# Substitutions in an antibody Fv designed against thioredoxin

A tryptophan beside the active-site cysteines of the redox protein thioredoxin was the most distinctive residue of the site, where both chains of a designed antibody Fv converged. All structures and changes in binding came from computation, not measurement.

Target sequence: MLVHPVKDETFREEVLNHNLPVLVDFWAPWCGPCRMVSSIVDQVAEEYAASIKVVKVNTDENPSTASEYGIRSIPTLMIFKDGQRVDTVIGAVPRTTLSNTLSKYIK

Starting design: VH: QVQLVQSGAEVKKPGSSVKVSCKASGYTSTKSTTSWVRQAPGQGLEYLGIIIMSTGITNYNEKFKGRVTITADKSTSTAYMELSSLRSEDTAVYYCARRYGDTGLGGIDPHVWGQGTMVTVSS VL: DVVMTQSPLSLPVTLGQPASISCRSSQSLLSYDGETYLYWFQQRPGQSPRRLIYKVSNRASGVPDRFSGSGSGTDFTLKISRVEAEDVGVYYCMQMGYSPPTFGQGTKLEIK

Predicted starting complex, target first:
């Protein structure tokens, strides 16, 4: 599954107004640990392609969204459902942690 | 309309530290990132580090890790760069550059550079 | 660190003629999000740098359309279709896809 880049100006439409759960990856290109998480996020996007939308927000280029949701470190993953933040995973976590977290919001 | 104004030139002795400020005017949102770059006389550009103004998240060039500290004051839209244990090879013009995430600002360049601050380290 | 190598380092150009500057990186600049974080900056004599091109080929706001960027992987080019007097200065490429961000050594453009 292709992971869609999202900008500050498109975040509401792409994430908050979406009808499936949305996994949001907050990252920056200068962030070393973000590279490790990238491959995990890509695998999860493929695994759950029919059940979730996966997006990335480059916090270096789109700092407004990071500020709004209180991001204090990267990588940080957030799950949105029905326009609401429902979960947060901070740091470079194993795939199983991410999958288990997502499974709570997929039915 | 956004301008970045840096603090004035400084002459420092080896072993001391310098703190350069970078204040935005015109658009005061802290929804931006500030990078610090230096240029030694007659030389190219060298990256020092970055701060996401609203969150305080930083990243430093490891060459300077332990000597460089970047902070932000959200209330004044001001970023600071402090370089400690100065040596003669730290003589350079220090620039800040700020990128804003809000593209709705009419006529404002989302990547703005300050005027530069000359720091001279000599005994 | 990713090494950015520019050529030429000195570029005398006749007014009104085209100019081309090459930038090569020591490794691919394609990031894991599919973007290429390659930038071009211009520094006029006595001035601060300004951004010309972001992400390989996108002109920054206020940059004349005579400036264009292209390339992929490790090879990138900045072109000026018709050099004007105000284009005199030093041009830098920069990558931001790896920590730390790094610059090329600069290309000094002069009117001959």
């Amino acid at each position: 599954m292709l992971v869609h880049p999202v900008k500050d100006e498109t975040f509401r439409e792409e994430v908050l107004n979406h009808n499936l759960p949305v996994l949001v990856d907050f990252w920056a290109p200068w962030c070393g640990p973000c590279r490790m998480v990238s491959s995990i996020v890509d695998q999860v996007a493929e695994e759950y392609a029919a059940s979730i939308k996966v997006v990335k927000v480059n916090t270096d280029e789109n700092p407004s969204t990071a500020s709004e949701y209180g991001i204090r470190s990267i990588p940080t993953l957030m799950i949105f459902k029905d326009g609401q933040r429902v979960d947060t995973v901070i740091g470079a976590v194993p795939r199983t942690t991410l999958s288990n977290t997502l499974s709570k919001y997929i039915k | 309309q956004v301008q970045l104004v840096q603090s004035g030139a400084e002459v420092k002795k080896p072993g001391s530290s310098v703190k350069v400020s970078c204040k935005a005017s015109g658009y005061t949102s802290t929804k931006s990132t500030t990078s610090w770059v230096r240029q030694a006389p007659g030389q190219g550009l060298e990256y020092l580090g970055i701060i996401i103004m609203s969150t305080g998240i930083t990243n430093y060039n490891e060459k300077f890790k332990g000597r460089v500290t970047i902070t932000a004051d959200k209330s004044t839209s001001t970023a600071y760069m402090e370089l400690s244990s100065l040596r003669s090879e730290d003589t350079a013009v220090y620039y800040c550059a700020r990128r804003y995430g809000d593209t709705g600002l009419g006529g404002i360049d989302p990547h703005v550079w300050g005027q530069g601050t000359m720091v001279t380290v000599s005994s | 660190d990713v090494v950015m190598t520019q050529s030429p380092l000195s570029l005398p150009v006749t007014l009104g003629q085209p100019a081309s500057i090459s930038c090569r990186s020591s490794q691919s600049l394609l990031s894991y999000d599919g973007e290429t974080y390659l930038y071009w900056f211009q520094q006029r004599p006595g001035q601060s740098p300004r951004r010309l091109i972001y992400k390989v080929s996108n002109r920054a706001s206020g940059v004349p359309d005579r400036f264009s960027g292209s390339g992929s992987g490790t090879d990138f080019t900045l072109k000026i279709s018709r050099v004007e007097a105000e284009d005199v200065g030093v041009y830098y490429c920069m990558q931001m896809g790896y920590s730390p961000p790094t610059f090329g050594q600069g290309t000094k453009l002069e009117i001959k």

HC and LC mark the binder's heavy and light chains, each numbered sequentially, and unmarked residues belong to the target. Initially, the tryptophan, W30, lay against HC I50, HC I52, HC N59, LC M96 and LC S99. Each mutant was built on and compared with the best design so far, called the working design.

## LC Y to H at position 98

LC Y98, in CDR-L3, rested against R35 before it was replaced by histidine. According to the model, the substitution likely enhanced binding, and it was kept. The histidine hydrogen-bonded to R35, LC S99 bonded to the W30 backbone, and LC P101 met W30. The smaller ring may have let the whole loop settle better.

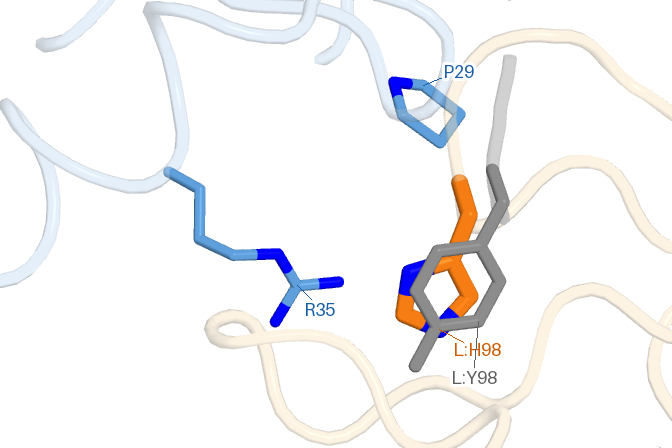
LC Y to H at position 98 near P29 and R35, with the old side chain gray, the new one orange and target residues blue. Only one of the repeated predictions is pictured each time, with dashes for its possible hydrogen bonds; the description keeps to bonds found in a majority of the models.

## HC T to Y at position 33

Tyrosine replaced HC T33 in CDR-H1, which had touched and hydrogen-bonded to D60 at the start. Next to the working design, this mutant was predicted to bind far worse and was dropped. It could not be placed reliably on the target, so crowding by the large ring was only a possible explanation.

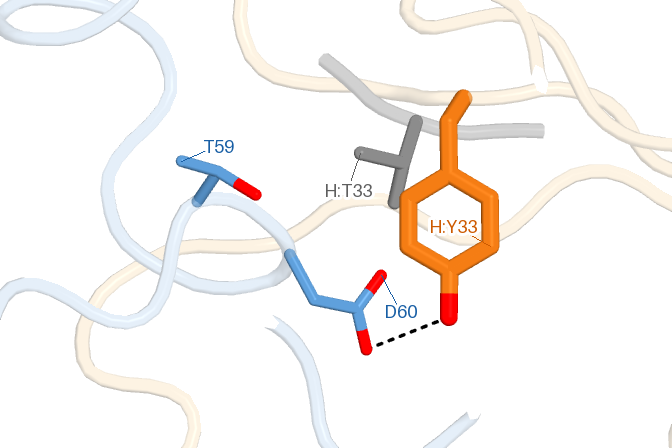
HC Y in place of T at position 33, near T59 and D60.

## HC I to L at position 52

HC I52, which lay against W30 and T59 from CDR-H2, became leucine. With leucine in place, the modelled binder appeared to underperform the working design, so isoleucine stayed. The leucine reached W30 but not T59, although LC Y32 gained a hydrogen bond to D25. Branching near the backbone probably suited this spot better.

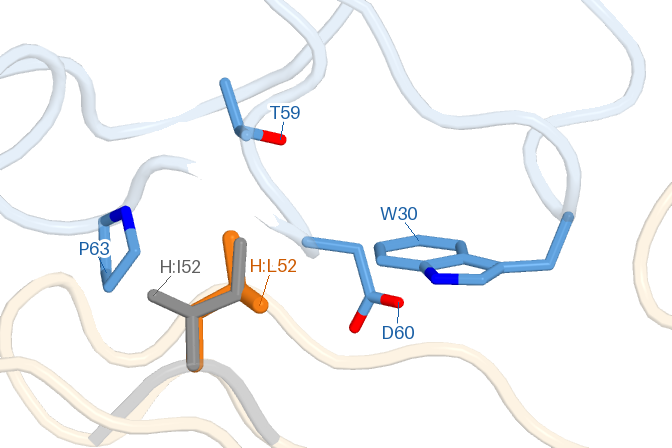
HC I to L at position 52, near W30, T59, D60 and P63.

## LC K to Y at position 55

LC K55 in CDR-L2, a salt-bridge partner of E61, was changed to tyrosine. The model indicated that this likely diminished binding, and lysine was retained. The tyrosine hydrogen-bonded to K7 and E61 and leaned on the latter. Some contacts formed elsewhere, but CDR-H2 lost others with W30, A66 and I74. Neutral hydrogen bonds apparently did not make up for the charge pair.

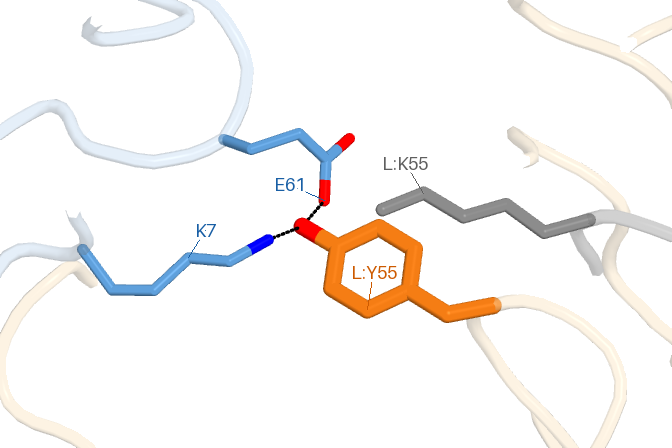
LC K to Y at position 55, near K7 and E61.

## HC G to V at position 101

HC G101 in CDR-H3 had no lasting contact with the target and was changed to valine. Compared with the working design, the mutant was predicted to bind far better, and it was carried forward. The valine settled against E61 and P63, probably filling vacant space. LC Y32 also gained hydrogen bonds to D25 and K56, while packing was lost between HC K31 and S64 and between LC Y37 and W27.

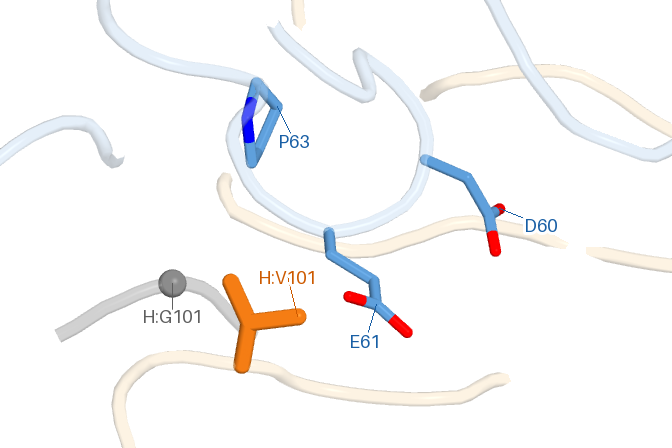
HC G to V at position 101, near D60, E61 and P63.

## HC K to V at position 31

Valine replaced HC K31 of CDR-H1, which now touched P63 and hydrogen-bonded to S64. With this substitution, predicted binding fell far short of the working design, and the mutant was set aside. The P63 contact survived, but the S64 bond disappeared and HC V101 left E61. A long polar side chain may have helped seat both loops.

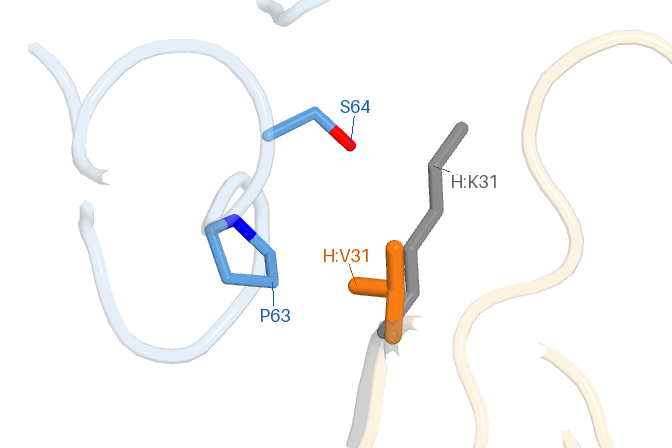
HC K to V at position 31, near P63 and S64.

## HC I to Y at position 50 and LC G to D at position 97

Tyrosine replaced HC I50, which bordered W30 from CDR-H2, and aspartate replaced LC G97 in CDR-L3, whose backbone hydrogen-bonded to R35. By the model's account, the pair likely weakened binding greatly, and neither was kept. No dependable binding arrangement emerged. Either larger side chain could have crowded the interface, but their effects were not separated.

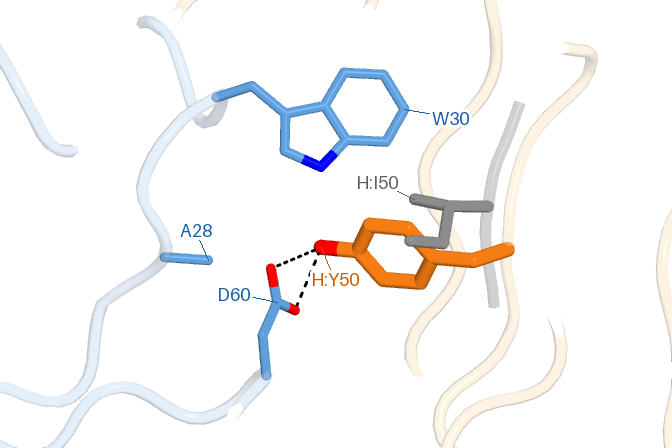
HC I to Y at position 50, near A28, W30 and D60.

## LC S to F at position 99

LC S99 in CDR-L3, which only grazed W30 and G32, became phenylalanine. Relative to the working design, computed binding was far worse, so serine stayed. The new ring lay against W30 and no contacts were lost elsewhere, which left the decline unexplained.

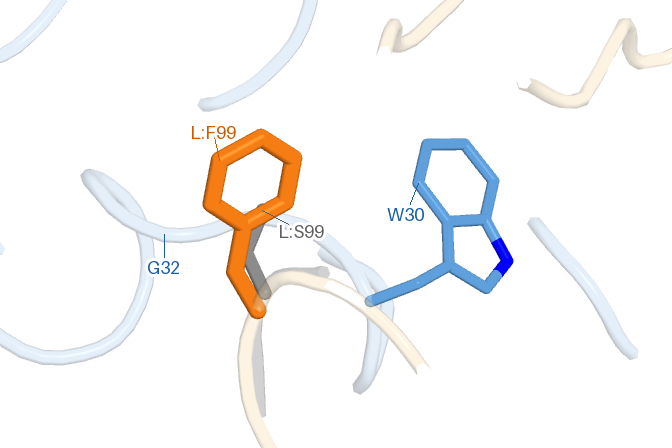
LC S to F at position 99, near W30 and G32.

## HC T to S at position 33 and HC S to L at position 54

HC T33, then resting against D60, became serine, and HC S54 in CDR-H2, which brushed P63 and S67, became leucine. With both in place, the binder appeared to outbind the working design in the model, and both were adopted. The serine hydrogen-bonded to D60, the leucine packed against P63 and S67, and HC I52 reached D60. Better polar geometry, fuller coverage of the helix or both may have contributed.

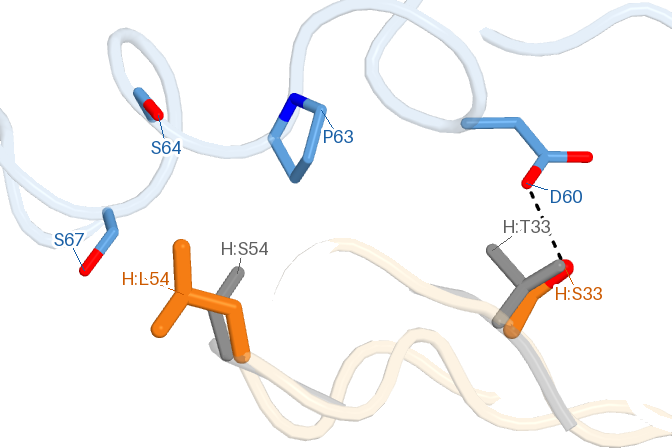
HC T to S at position 33 and HC S to L at position 54, near D60, P63, S64 and S67.

## HC S to Y at position 33 and LC G to F at position 97

Aromatic residues replaced HC S33, which hydrogen-bonded to D60, and LC G97, whose backbone bonded to R35. The model suggested that this likely reduced binding sharply, and the pair was discarded. The complex was too uncertain to interpret. Tyrosine at HC position 33 had already fared badly alone, so the phenylalanine's share was unknown.

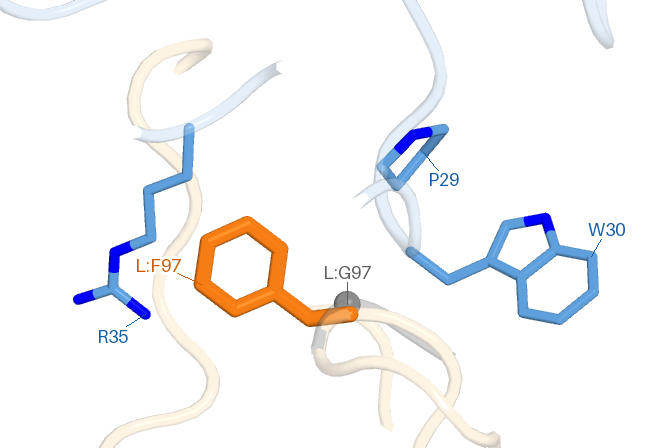
LC G to F at position 97, near P29, W30 and R35.

## LC G to I at position 34

LC G34 in CDR-L1, in faint contact with M1, was changed to isoleucine. The mutant was predicted to bind about as well as the working design and was not adopted. The isoleucine found no stable partner, suggesting a peripheral position. The hydrogen bond from LC H98 to R35 vanished without evident cost.

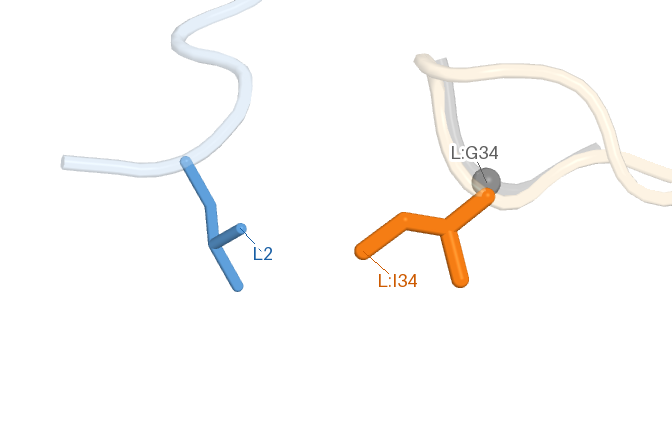
LC G to I at position 34, near target residue L2.

## LC G to L at position 34 and LC Y to E at position 37

LC G34, still skimming M1, became leucine, and LC Y37 in the same loop, which touched P29 and hydrogen-bonded to N58, became glutamate. With these in place, the modelled binder appeared to match the working design, which stood unchanged. The leucine met M1, and the glutamate kept P29 but lost N58. HC R99 gained a salt bridge with E61, and LC Y32 switched its hydrogen bond from D25 to D42. Gains and losses may have cancelled.

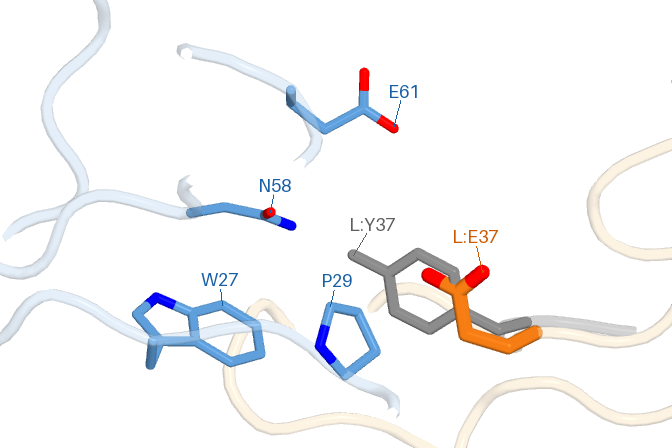
LC Y to E at position 37, near W27, P29, N58 and E61.

## HC M to F at position 53

Phenylalanine replaced HC M53, a CDR-H2 residue without persistent target contact. According to the model, this likely had no effect on binding, and methionine was left in place. The ring also failed to engage the target, probably because it faced away. LC Y32 lost its bond to D25 with no apparent penalty.

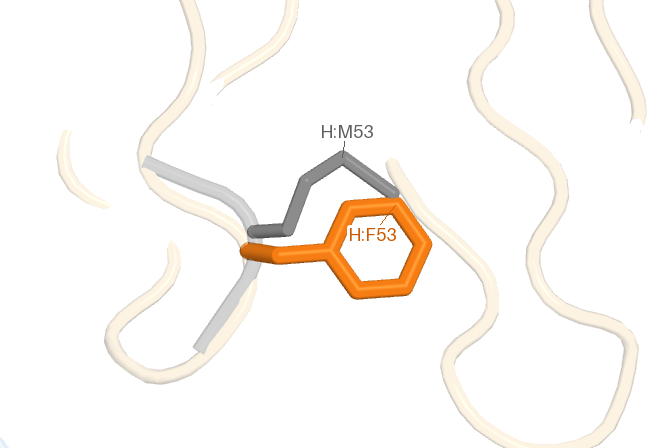
HC M to F at position 53, with no target residue close enough to show.

## HC R to K at position 99

HC R99 in CDR-H3, which formed a salt bridge with D60 and hydrogen-bonded to its backbone, became lysine. Next to the working design, the mutant was expected to bind about equally well, and arginine stayed. Lysine preserved only the salt bridge, implying that the positive charge mattered more than the backbone bond.

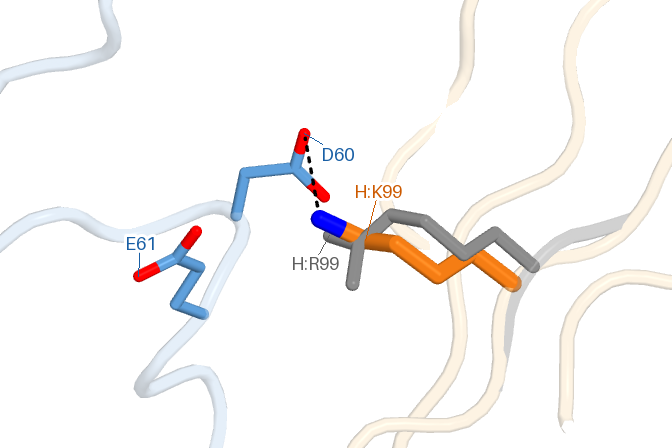
HC R to K at position 99, near D60 and E61.

## LC S to R at position 31 and LC Y to R at position 37

Arginines replaced two CDR-L1 residues: LC S31, which lightly touched W27 and P29, and LC Y37, the partner of P29 and N58. With both present, the binder appeared to trail the working design in predicted binding, and neither was retained. LC R31 hydrogen-bonded to the P29 backbone but lay near the like charge of R35, and LC R37 kept only P29. Despite new contacts with W27 and W30 elsewhere, LC Y32 lost its S38 contact and its bonds to D25 and K56. Repulsion may have displaced the loop, though neither arginine was tested alone.

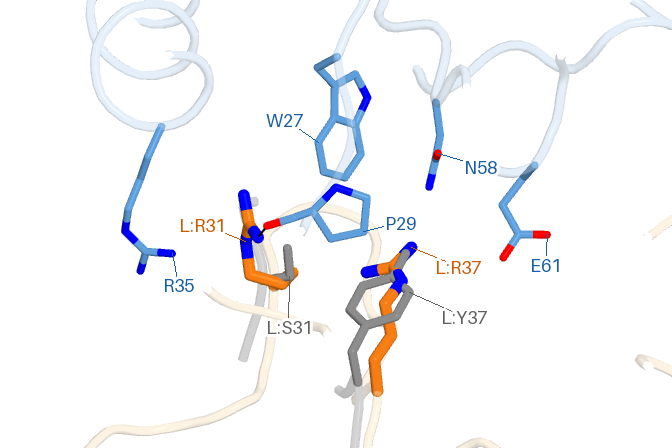
LC S to R at position 31 and LC Y to R at position 37, near W27, P29, R35 and N58.

## HC I to M at position 57

HC I57 in CDR-H2, lying along I71, R72 and I74, was changed to methionine. The model indicated a likely large loss of binding, and the mutant was dropped. Methionine kept those partners and added S73, but HC I52 parted from D60 and LC P101 from W30. The stiffer, branched isoleucine may have held the binder in better register.

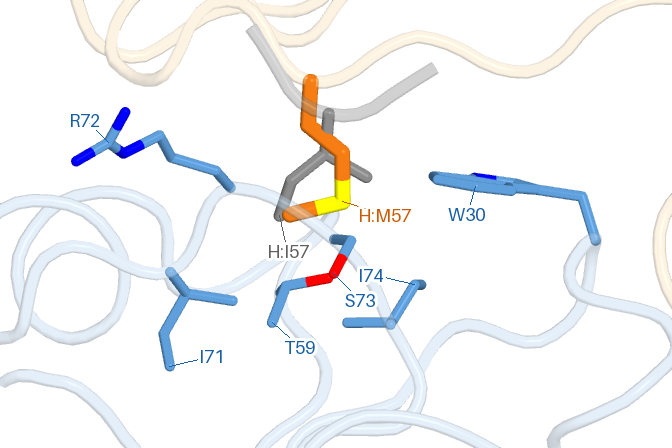
HC I to M at position 57, near W30, I71, R72, S73 and I74.

## LC Y to R at position 32

Arginine replaced LC Y32 in CDR-L1, which touched W27, S38 and K56 and hydrogen-bonded to D25 and, through its own backbone, K56. Against the working design, predicted binding was about the same, and tyrosine remained. Arginine kept the S38 contact and backbone bond and formed a salt bridge with D42. That charge pair perhaps offset the loss of ring packing, the D25 bond and the bond from LC H98 to R35.

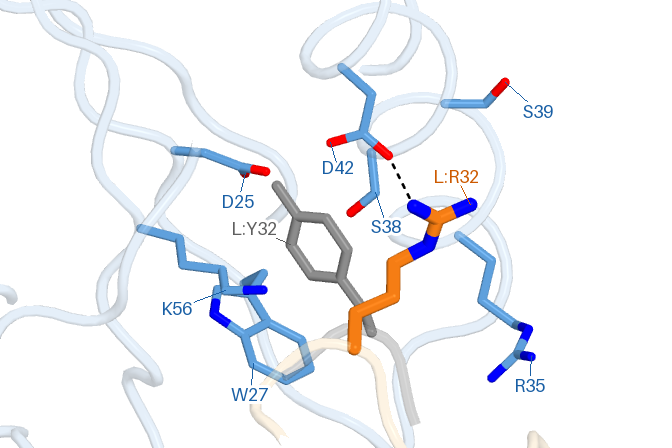
LC Y to R at position 32, near D25, W27, S38, D42 and K56.

## The final design and what the predictions favored

The best design combined LC Y to H at position 98 with three HC substitutions: G to V at position 101, T to S at position 33 and S to L at position 54. It was predicted to bind far better than the start, with a confidently modelled interface.

Final design: VH: QVQLVQSGAEVKKPGSSVKVSCKASGYTSTKSSTSWVRQAPGQGLEYLGIIIMLTGITNYNEKFKGRVTITADKSTSTAYMELSSLRSEDTAVYYCARRYVDTGLGGIDPHVWGQGTMVTVSS VL: DVVMTQSPLSLPVTLGQPASISCRSSQSLLSYDGETYLYWFQQRPGQSPRRLIYKVSNRASGVPDRFSGSGSGTDFTLKISRVEAEDVGVYYCMQMGHSPPTFGQGTKLEIK

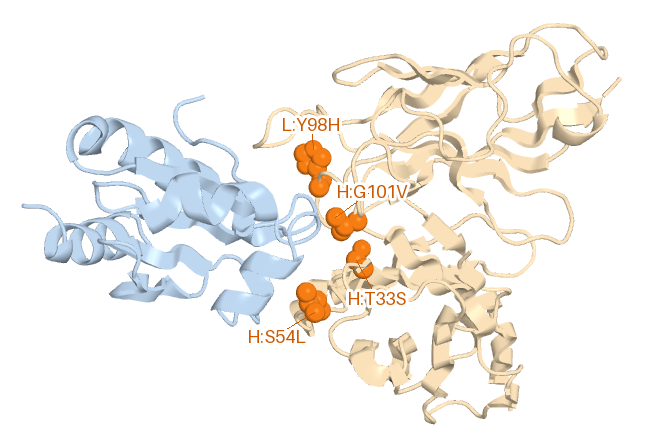
The final complex, with the target pale blue, the binder pale orange and side chains that differ from the start as orange spheres.

The predictions favored aliphatic side chains of the proper shape: HC I50, HC I52 and LC M96 around W30, HC I57 along I71 to I74, and HC V101 against E61. At the acidic D60 and E61, they favored positive charges, with arginine or lysine at HC position 99 and lysine at LC position 55. Small, polar HC S33 at D60 and nonpolar HC L54 at P63 and S67 were favored as a pair. Lysine was preferred to valine at HC position 31, and histidine to tyrosine at LC position 98, although the histidine's hydrogen bond to R35 seemed dispensable.

HC position 53 and LC positions 32 and 34 tolerated change without benefit. The predictions argued against large aromatic rings at HC position 33 and LC position 99, and against even conservative replacement of HC I52 or HC I57. On the weaker evidence of paired substitutions, they also discouraged added bulk at HC position 50 or LC position 97, and extra positive charge near R35.